Researcher: The target is a bacterial HTH dtxR-type domain-containing protein, possibly just one domain of it, and the binder is a nanobody.

Target: MNLGKSLEDYLETVLILQNKQGCVRSVDIACHMNFSKPSVCHAVKVLKEKGLLTMDAKGMLYLTATGRECAEKIYERHQFFTEQLVAAGVDEATAEQDACRIEHAISDTSFRKLKEKVGKGQ

Starting design: QVQLVESGGGLVQPGGSLRLSCAASGFTFSFYWMIWVRQAPGKGPEWIAYIGSTYAEIRDDSTKGRFTISRDNAKNTLYLQMTSLKPEDTALYYCARNIRLWEADDYRGPGTQVTVSS

Predicted structure:
């Protein structure tokens, strides 16, 4: 599934916030991403329609099993590219910023083959 | 519910060795970059080492070659092996977690004291 950069960023943010604080509300996403409430509301609606997110009666957000799998794949790419960039001598802040750009651009097939060659070859 | 608990510190003579451990619980340990930070009296915190899933770095030039960072994800434990200890290594050593490498840590342990003196 290819959601595009914006929706992938939202899913990854829900995963991150869930790990940090447990409960996730739309306002938490807006604060973390520095986005407007209407933009977050729209993204949440789209993610719910795609079956990636649910919202309870109190407005708390939960990743579905499929949503969690997608978010974890995006986060896995982020961590991998950050590690490869710092290993190549890129400073930590730059490595994180570049990893954020790369993680959305690569197909799952390409990522898997690249990771296999780098990780298992070492 | 997140916990990081350090151990293995103590008083040691110059030239000695210590192995610090950081036991983690309450979160998915393998998701996080793990960091060793030290803070000597009257000084600011110093990131000395960090480790991801496959990459590890000792950031501080004075500890390169003397300290080694490692992790065991099956045991949810982070380690710092310290050798050839010097009086200037005297500090409170604590572990921290970062979900993204360059962001400020969102949780740290209480630390373990390392004192290097004759």
């Amino acid at each position: 599934m290819n959601l595009g950069k914006s929706l992938e960023d939202y899913l990854e943010t829900v995963l991150i916030l869930q790990n940090k604080q447990g409960c996730v509300r739309s306002v938490d996403i807006a604060c973390h991403m520095n986005f407007s409430k209407p933009s977050v509301c729209h993204a949440v609606k789209v993610l719910k329609e795609k079956g990636l997110l649910t919202m309870d009666a109190k407005g708390m957000l939960y990743l579905t099993a499929t949503g969690r799998e997608c978010a974890e794949k995006i986060y896995e790419r982020h961590q991998f590219f950050t590690e490869q960039l710092v290993a190549a001598g890129v400073d930590e802040a730059t490595a994180e910023q570049d990893a954020c750009r790369i993680e959305h651009a690569i197909s799952d097939t390409s990522f898997r083959k690249l990771k296999e060659k780098v990780g298992k070859g070492q | 519910q997140v916990q990081l608990v350090e151990s293995g510190g103590g008083l040691v003579q110059p030239g000695g060795s210590l192995r610090l451990s950081c036991a983690a619980s309450g979160f998915t340990f393998s998701f996080y970059w793990m960091i060793w930070v030290r803070q000597a009296p009257g000084k600011g915190p110093e990131w000395i080492a960090y480790i991801g899933s496959t990459y590890a770095e000792i950031r501080d030039d004075s500890t390169k070659g003397r300290f080694t960072i490692s992790r065991d994800n099956a045991k949810n434990t982070l380690y710092l092996q310290m050798t050839s200890l010097k009086p200037e290594d005297t500090a409170l050593y604590y572990c921290a977690r970062n979900i993204r490498l360059w962001e400020a840590d969102d949780y740290r342990g209480p630390g373990t004291q390392v004192t290097v003196s004759s």

How does the starting design sit?

Modeller: It lies against a largely helical surface. All the structures and binding outcomes here are computed predictions, with no assay behind them. Numbering runs sequentially along each chain and follows no antibody scheme.

In CDR1, F31 and W33 cover the target's Y75, Q79 and T82. CDR2 hydrogen-bonds to the target's E83 and E92. CDR3 stretches from the target's I16 and K20 across to its E96, with binder R100 forming a salt bridge to target E12.

Researcher: Taking that as the current lead, what does F31S+W33F+S53N do?

Modeller: F31 rests against the target's N19 and Y75, W33 hydrogen-bonds to its Q79, and S53 to its E83. Computed binding goes down sharply, and the binder has no reliable placement. Phenylalanine lacks tryptophan's hydrogen-bond donor and serine offers little packing surface, so several losses may add up.

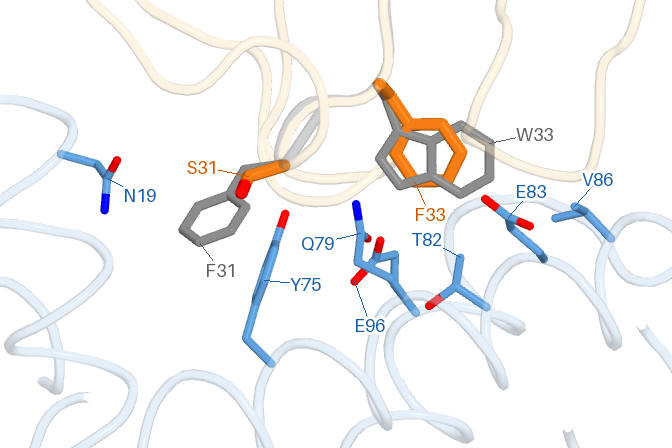
W33F and F31S, overlaid on the lead's pose near target Y75, Q79 and E83, with old side chains gray, new ones orange and target residues blue. Each close-up shows one of several predicted models, with close polar atoms joined by dashes; the description keeps to bonds found in a majority of the models.

Researcher: What about Y50R alone?

Modeller: Y50 lies against the target's E92 and hydrogen-bonds to it. The substitution is predicted to diminish binding, and the pose becomes uncertain. Arginine complements glutamate in charge, so I infer that the shape of tyrosine and the placement of its hydroxyl matter more here.

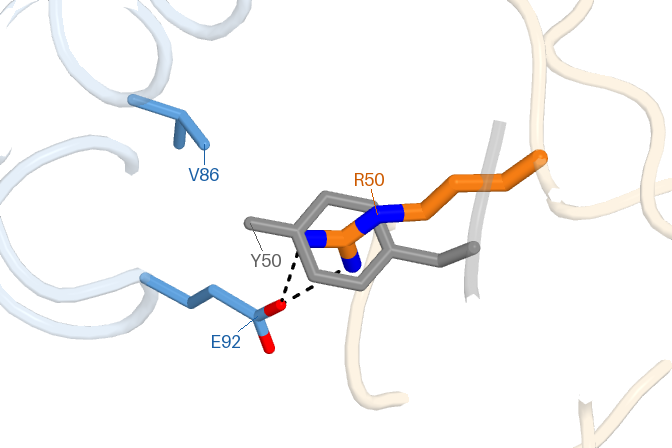
Y50R beside target V86 and E92.

Researcher: And F31R+Y55L+W102T?

Modeller: F31 contacts the target's N19 and Y75, Y55 its E83, V86 and A87, and W102 its E92, A93 and E96. Predicted affinity is much lower. Three aromatic side chains go at once, and without a dependable pose I cannot assign the loss to any one.

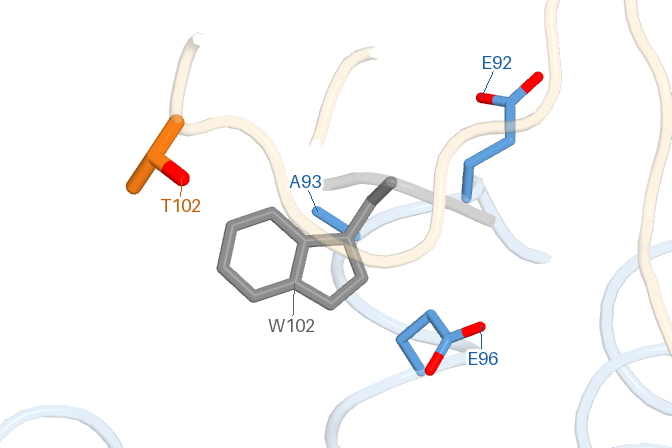
W102T, overlaid on the lead's pose, with target E92, A93 and E96.

Researcher: How does I99L fare?

Modeller: I99 nestles among the target's I16, N19, K20 and Y75, with a backbone hydrogen bond to that tyrosine. Computed binding goes down, leaving no trustworthy contacts to inspect. Leucine is similarly hydrophobic but branches one carbon farther out, which suggests that this site is sensitive to shape.

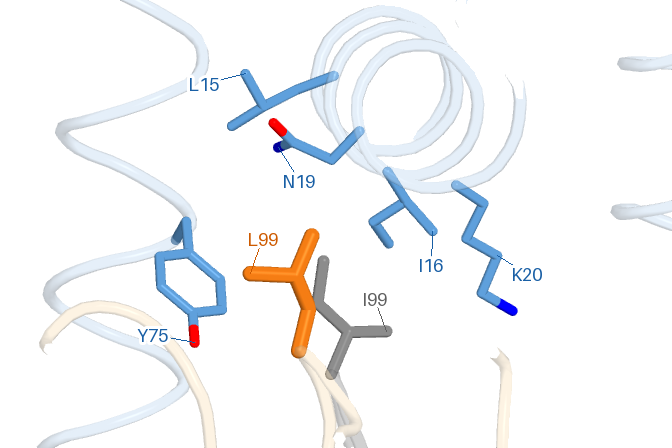
I99L among target I16, N19, K20 and Y75.

Researcher: What happens with F31M+E57K+I99M?

Modeller: F31 and I99 both touch the target's N19 and Y75, while E57 sits near the like-charged target E92. The combination is predicted to boost binding and becomes the current lead.

K57 now forms a salt bridge with target E92, M31 stays on target Y75, and M99 also reaches target L15. In exchange, binder R59 loses its bridge to E92, and W102 its packing against target A93 and E96. Relieving charge repulsion and fitting a flexible, unbranched chain at 99 may both help, though neither is isolated.

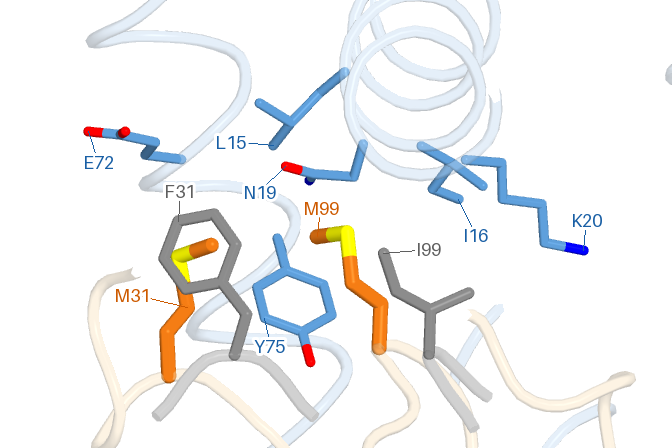
I99M and F31M near target L15, I16, N19 and Y75.

Researcher: From that lead, what does G52L+L101R+E103D give?

Modeller: G52 only grazes the target's E83. L101 contacts its T82, E92 and E96, and binder E103 forms a salt bridge with its K20. Predicted affinity is far lower, with no settled pose. Leucine may crowd the space at 52, arginine may disrupt packing at 101, and the shorter aspartate may struggle to reach the lysine.

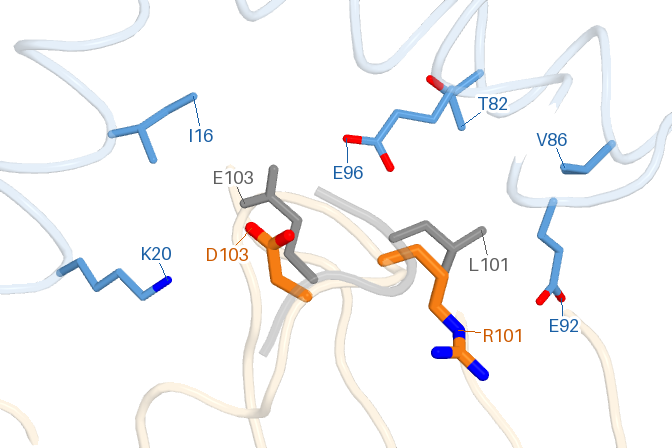
L101R and E103D with target K20, T82, E92 and E96.

Researcher: How about S30Y+M31G+L101D?

Modeller: S30 has no lasting contact, M31 leans on the target's Y75, and L101 sits against its T82, E92 and E96. Computed binding goes down steeply, and the binder cannot be placed with confidence. Aspartate between two target glutamates is a plausible cause, although glycine also removes the side chain at 31.

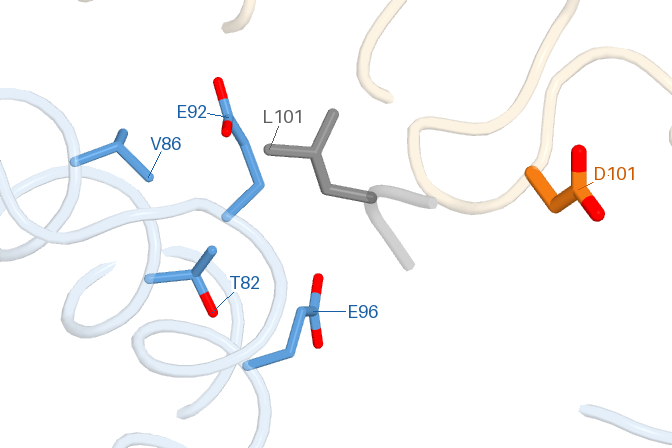
L101D, overlaid on the lead's pose, near target T82, E92 and E96.

Researcher: What comes of M31Y+R100Y+A104V?

Modeller: M31 touches the target's Y75, R100 pairs with its E12 while lying along its I16, H78 and E96, and A104 brushes its K20. Predicted affinity is lower. Y31 adds contact with target E72, V104 has no steady partner, and Y100 keeps the packing but meets E12 through a hydrogen bond. Losing the charge pair may outweigh the added aromatic contact.

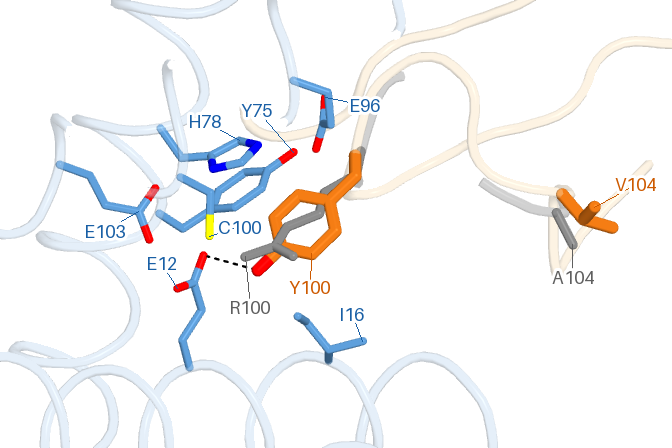
R100Y and A104V with target E12, I16, Y75, H78 and E96.

Researcher: And Y55V+M99L+W102K?

Modeller: Y55 covers the target's V86 and A87, M99 its L15, I16, N19 and Y75, and W102 hydrogen-bonds to its E92. These substitutions are predicted to diminish binding. V55 misses target V86, L99 misses target L15, and K102 lies against target A93 and E96 without forming a salt bridge. Reduced hydrophobic contact is a likely contributor, and leucine at 99 was also unfavorable alone.

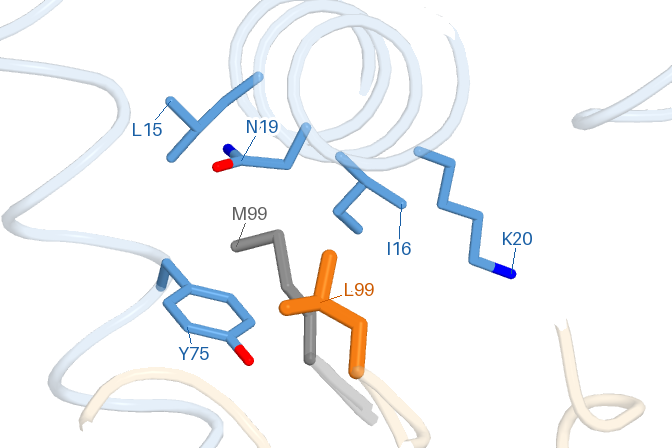
M99L among target L15, I16, N19 and Y75.

Researcher: What does S53L+R97N+R100K do?

Modeller: S53 hydrogen-bonds to the target's E83 through both backbone and side chain, R97 skims its N19, and R100 bridges to its E12. Computed binding goes down a long way, and no credible pose emerges. Leucine cannot replace serine's hydroxyl, and lysine keeps arginine's charge with less reach, so either could contribute.

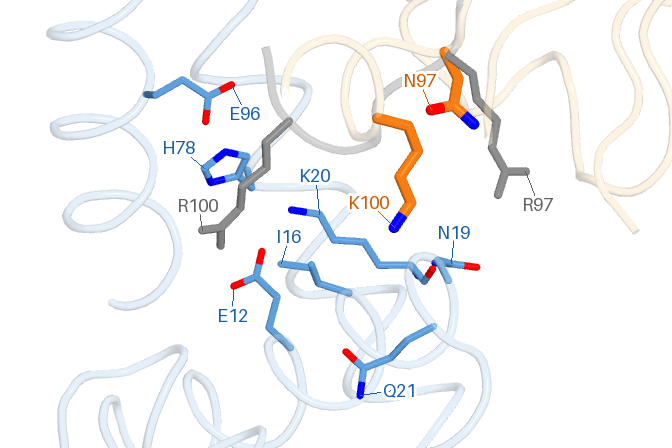
R100K and R97N, overlaid on the lead's pose, near target E12, N19 and H78.

Researcher: How does S30R+Y55R+N98Q compare?

Modeller: S30 has no regular partner, Y55 rests on the target's V86 and A87, and N98 hardly reaches its Y75. Predicted affinity is much lower. A charged group may suit the nonpolar patch beside 55 poorly, but the pose is too uncertain to confirm that.

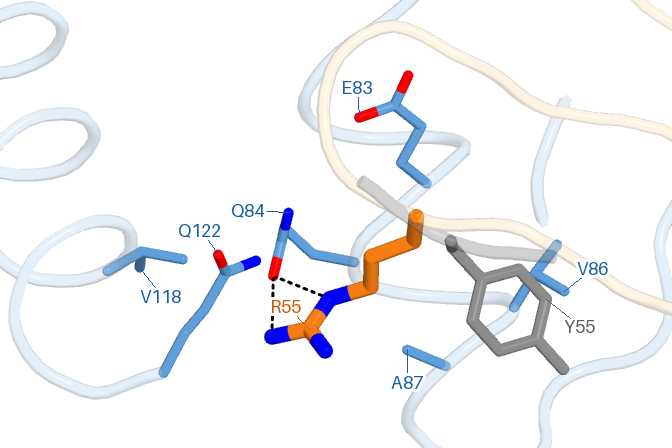
Y55R near target E83, V86 and A87.

Researcher: What about Y55L+W102T+A104G?

Modeller: Y55 sits on that same patch, W102 lies against and hydrogen-bonds to the target's E92, and A104 just meets its K20. Computed binding goes up, making this design the current lead.

L55 contacts target E83, V86 and A87, while T102 hydrogen-bonds to target E96 through both backbone and hydroxyl. Binder E103 gains a hydrogen bond to target H32, and binder R59 takes over the E92 salt bridge from K57. The small threonine may let the loop settle closer to E96, though the credit cannot be divided. Y55L and W102T also appeared with F31R, so that earlier loss may reflect the arginine or the different background.

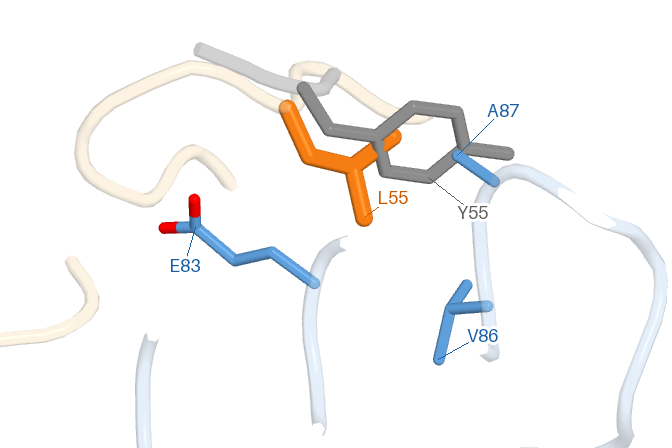
Y55L beside target E83, V86 and A87.

Researcher: What does M99Q do on its own?

Modeller: M99 lies among the target's L15, I16, N19 and Y75. Predicted affinity is essentially unchanged, so the lead keeps methionine. Q99 gives up target L15 but hydrogen-bonds to N19 and the backbone of I16. The polar bonds seem to offset the lost packing, with a side chain of similar length.

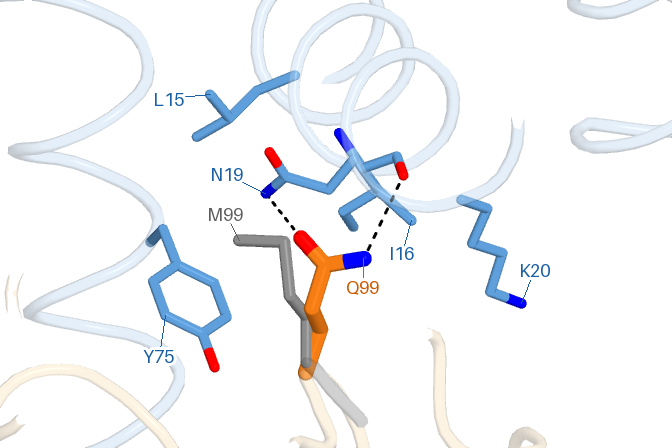
M99Q with target L15, I16, N19 and Y75.

Researcher: And W33F+R100Y+E103G?

Modeller: W33 spans the target's Q79, T82 and E83, R100 pairs with its E12, and binder E103 engages its K20 and H32. The set is predicted to diminish binding. F33 no longer reaches target T82, Y100 again makes a hydrogen bond in place of a salt bridge, and G103 has no stable contact. Removing those two charge pairs probably matters, and the smaller ring may add to the cost.

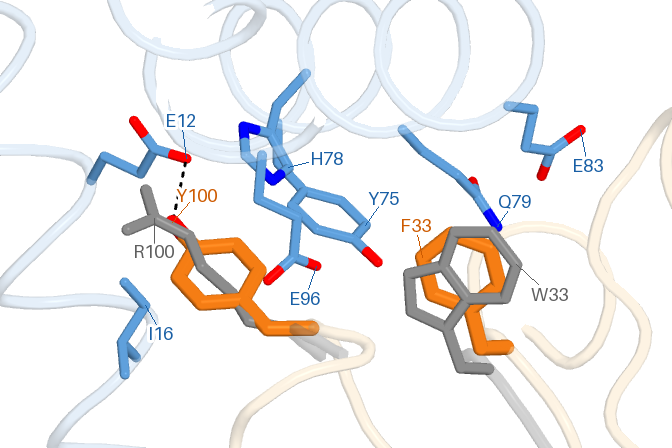
R100Y and W33F near target E12, H78, Q79 and E83.

Researcher: What happens with Y32N+G52Q+R97S?

Modeller: Y32 hydrogen-bonds to the target's N19, and R97 to that residue's backbone. G52 lightly touches target Q79 and E83. Computed binding goes down heavily, with no convincing placement. The shorter side chains may fall short of N19, while glutamine may be too large for position 52.

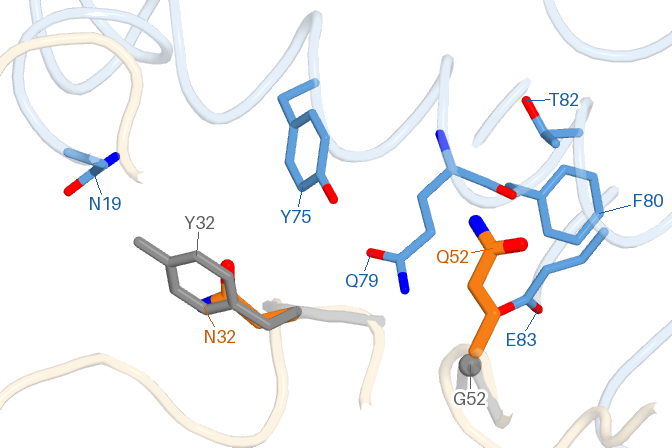
G52Q and Y32N, overlaid on the lead's pose, with target N19, Q79 and E83.

Researcher: How does N98S fare?

Modeller: N98 makes only glancing contact with the target's Y75. Predicted affinity is higher, and this becomes the current lead. S98 touches that tyrosine just as faintly, so its own contacts do not explain the gain.

Elsewhere, M31 reaches target E72, binder E103 adds a backbone hydrogen bond to target K20, and D106 meets target N19, while M31 and R97 each lose a hydrogen bond. Serine may act indirectly by adjusting the shape of CDR3.

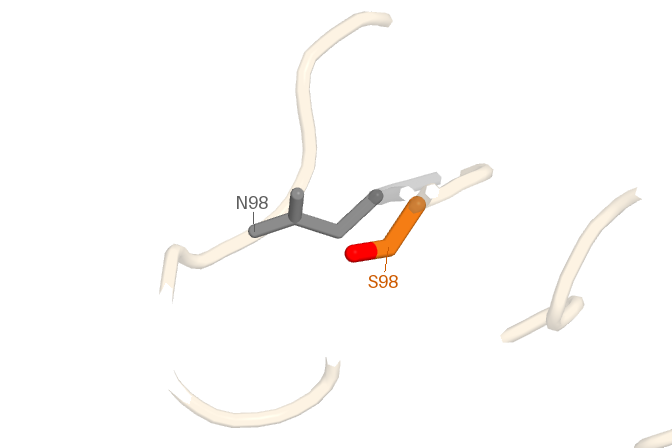
N98S, with no target residue near enough to be drawn.

Researcher: What does G52S+S53G+L101W give?

Modeller: G52 grazes the target's Q79 and E83, and S53 hydrogen-bonds to that glutamate. L101 rests on target E92, with a backbone bond to target E96. Predicted affinity is far lower.

S52 gains a hydrogen bond to E83, G53 keeps only its backbone bond, and W101 retains leucine's contacts. However, binder T54 and L55 lose their backbone bonds to E83, and W33 loses its packing there. A distorted CDR2 is a reasonable inference, though the bulk of tryptophan could also contribute.

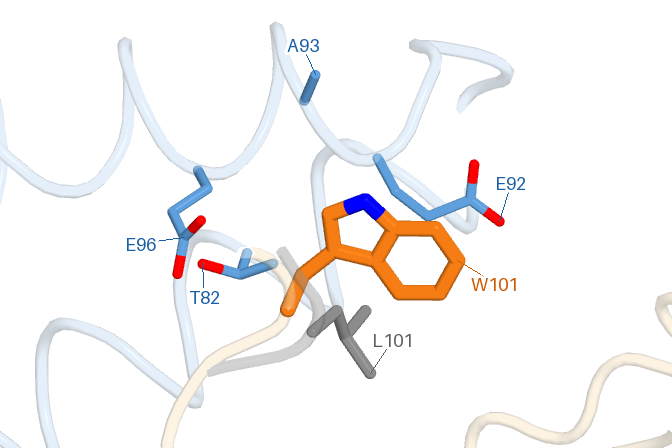
L101W near target T82, E92, A93 and E96.

Researcher: Which design ranks highest overall?

Modeller: The one carrying F31M+Y55L+E57K+N98S+I99M+W102T+A104G, whose predicted affinity is far higher than the starting design's, with a confidently modelled interface.

Its sequence: QVQLVESGGGLVQPGGSLRLSCAASGFTFSMYWMIWVRQAPGKGPEWIAYIGSTLAKIRDDSTKGRFTISRDNAKNTLYLQMTSLKPEDTALYYCARSMRLTEGDDYRGPGTQVTVSS

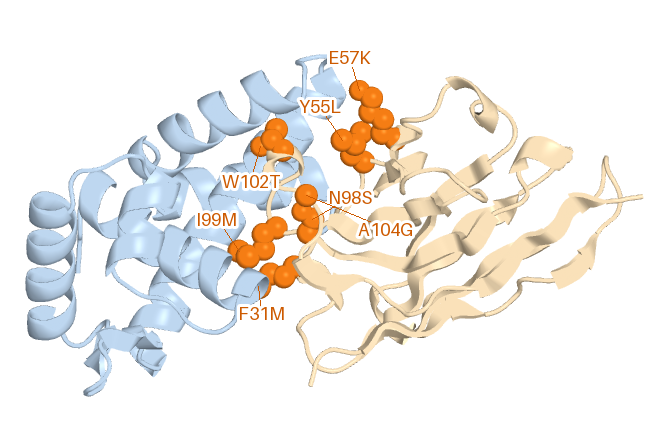
The whole final complex, with the target pale blue, the binder pale orange and side chains that differ from the start as orange spheres.

Researcher: So what does this target want from a binder?

Modeller: The predictions favor well-placed partners for its charged residues. Binder S53, T54 and the CDR2 backbone hydrogen-bond to target E83, Y50 and R59 engage target E92, and the small, polar T102 bonds to target E96. A positive R100 meets target E12, and the binder's negative E103 meets target K20.

Around these, they favor packing from methionine at 31, tryptophan at 33 and leucine at 55 and 101. Position 99 suits a long, flexible methionine or glutamine, and serine is preferred to asparagine at 98.

The clearest things to avoid are arginine at 50 and leucine at 99, each unfavorable alone. Combined substitutions also argue, less directly, against bulk at 52, charge at 101, and giving up the hydroxyl at 53 or the arginine at 100. Although the site is acidic, added positive charge is not enough to raise predicted affinity: the side chain apparently has to fit as well.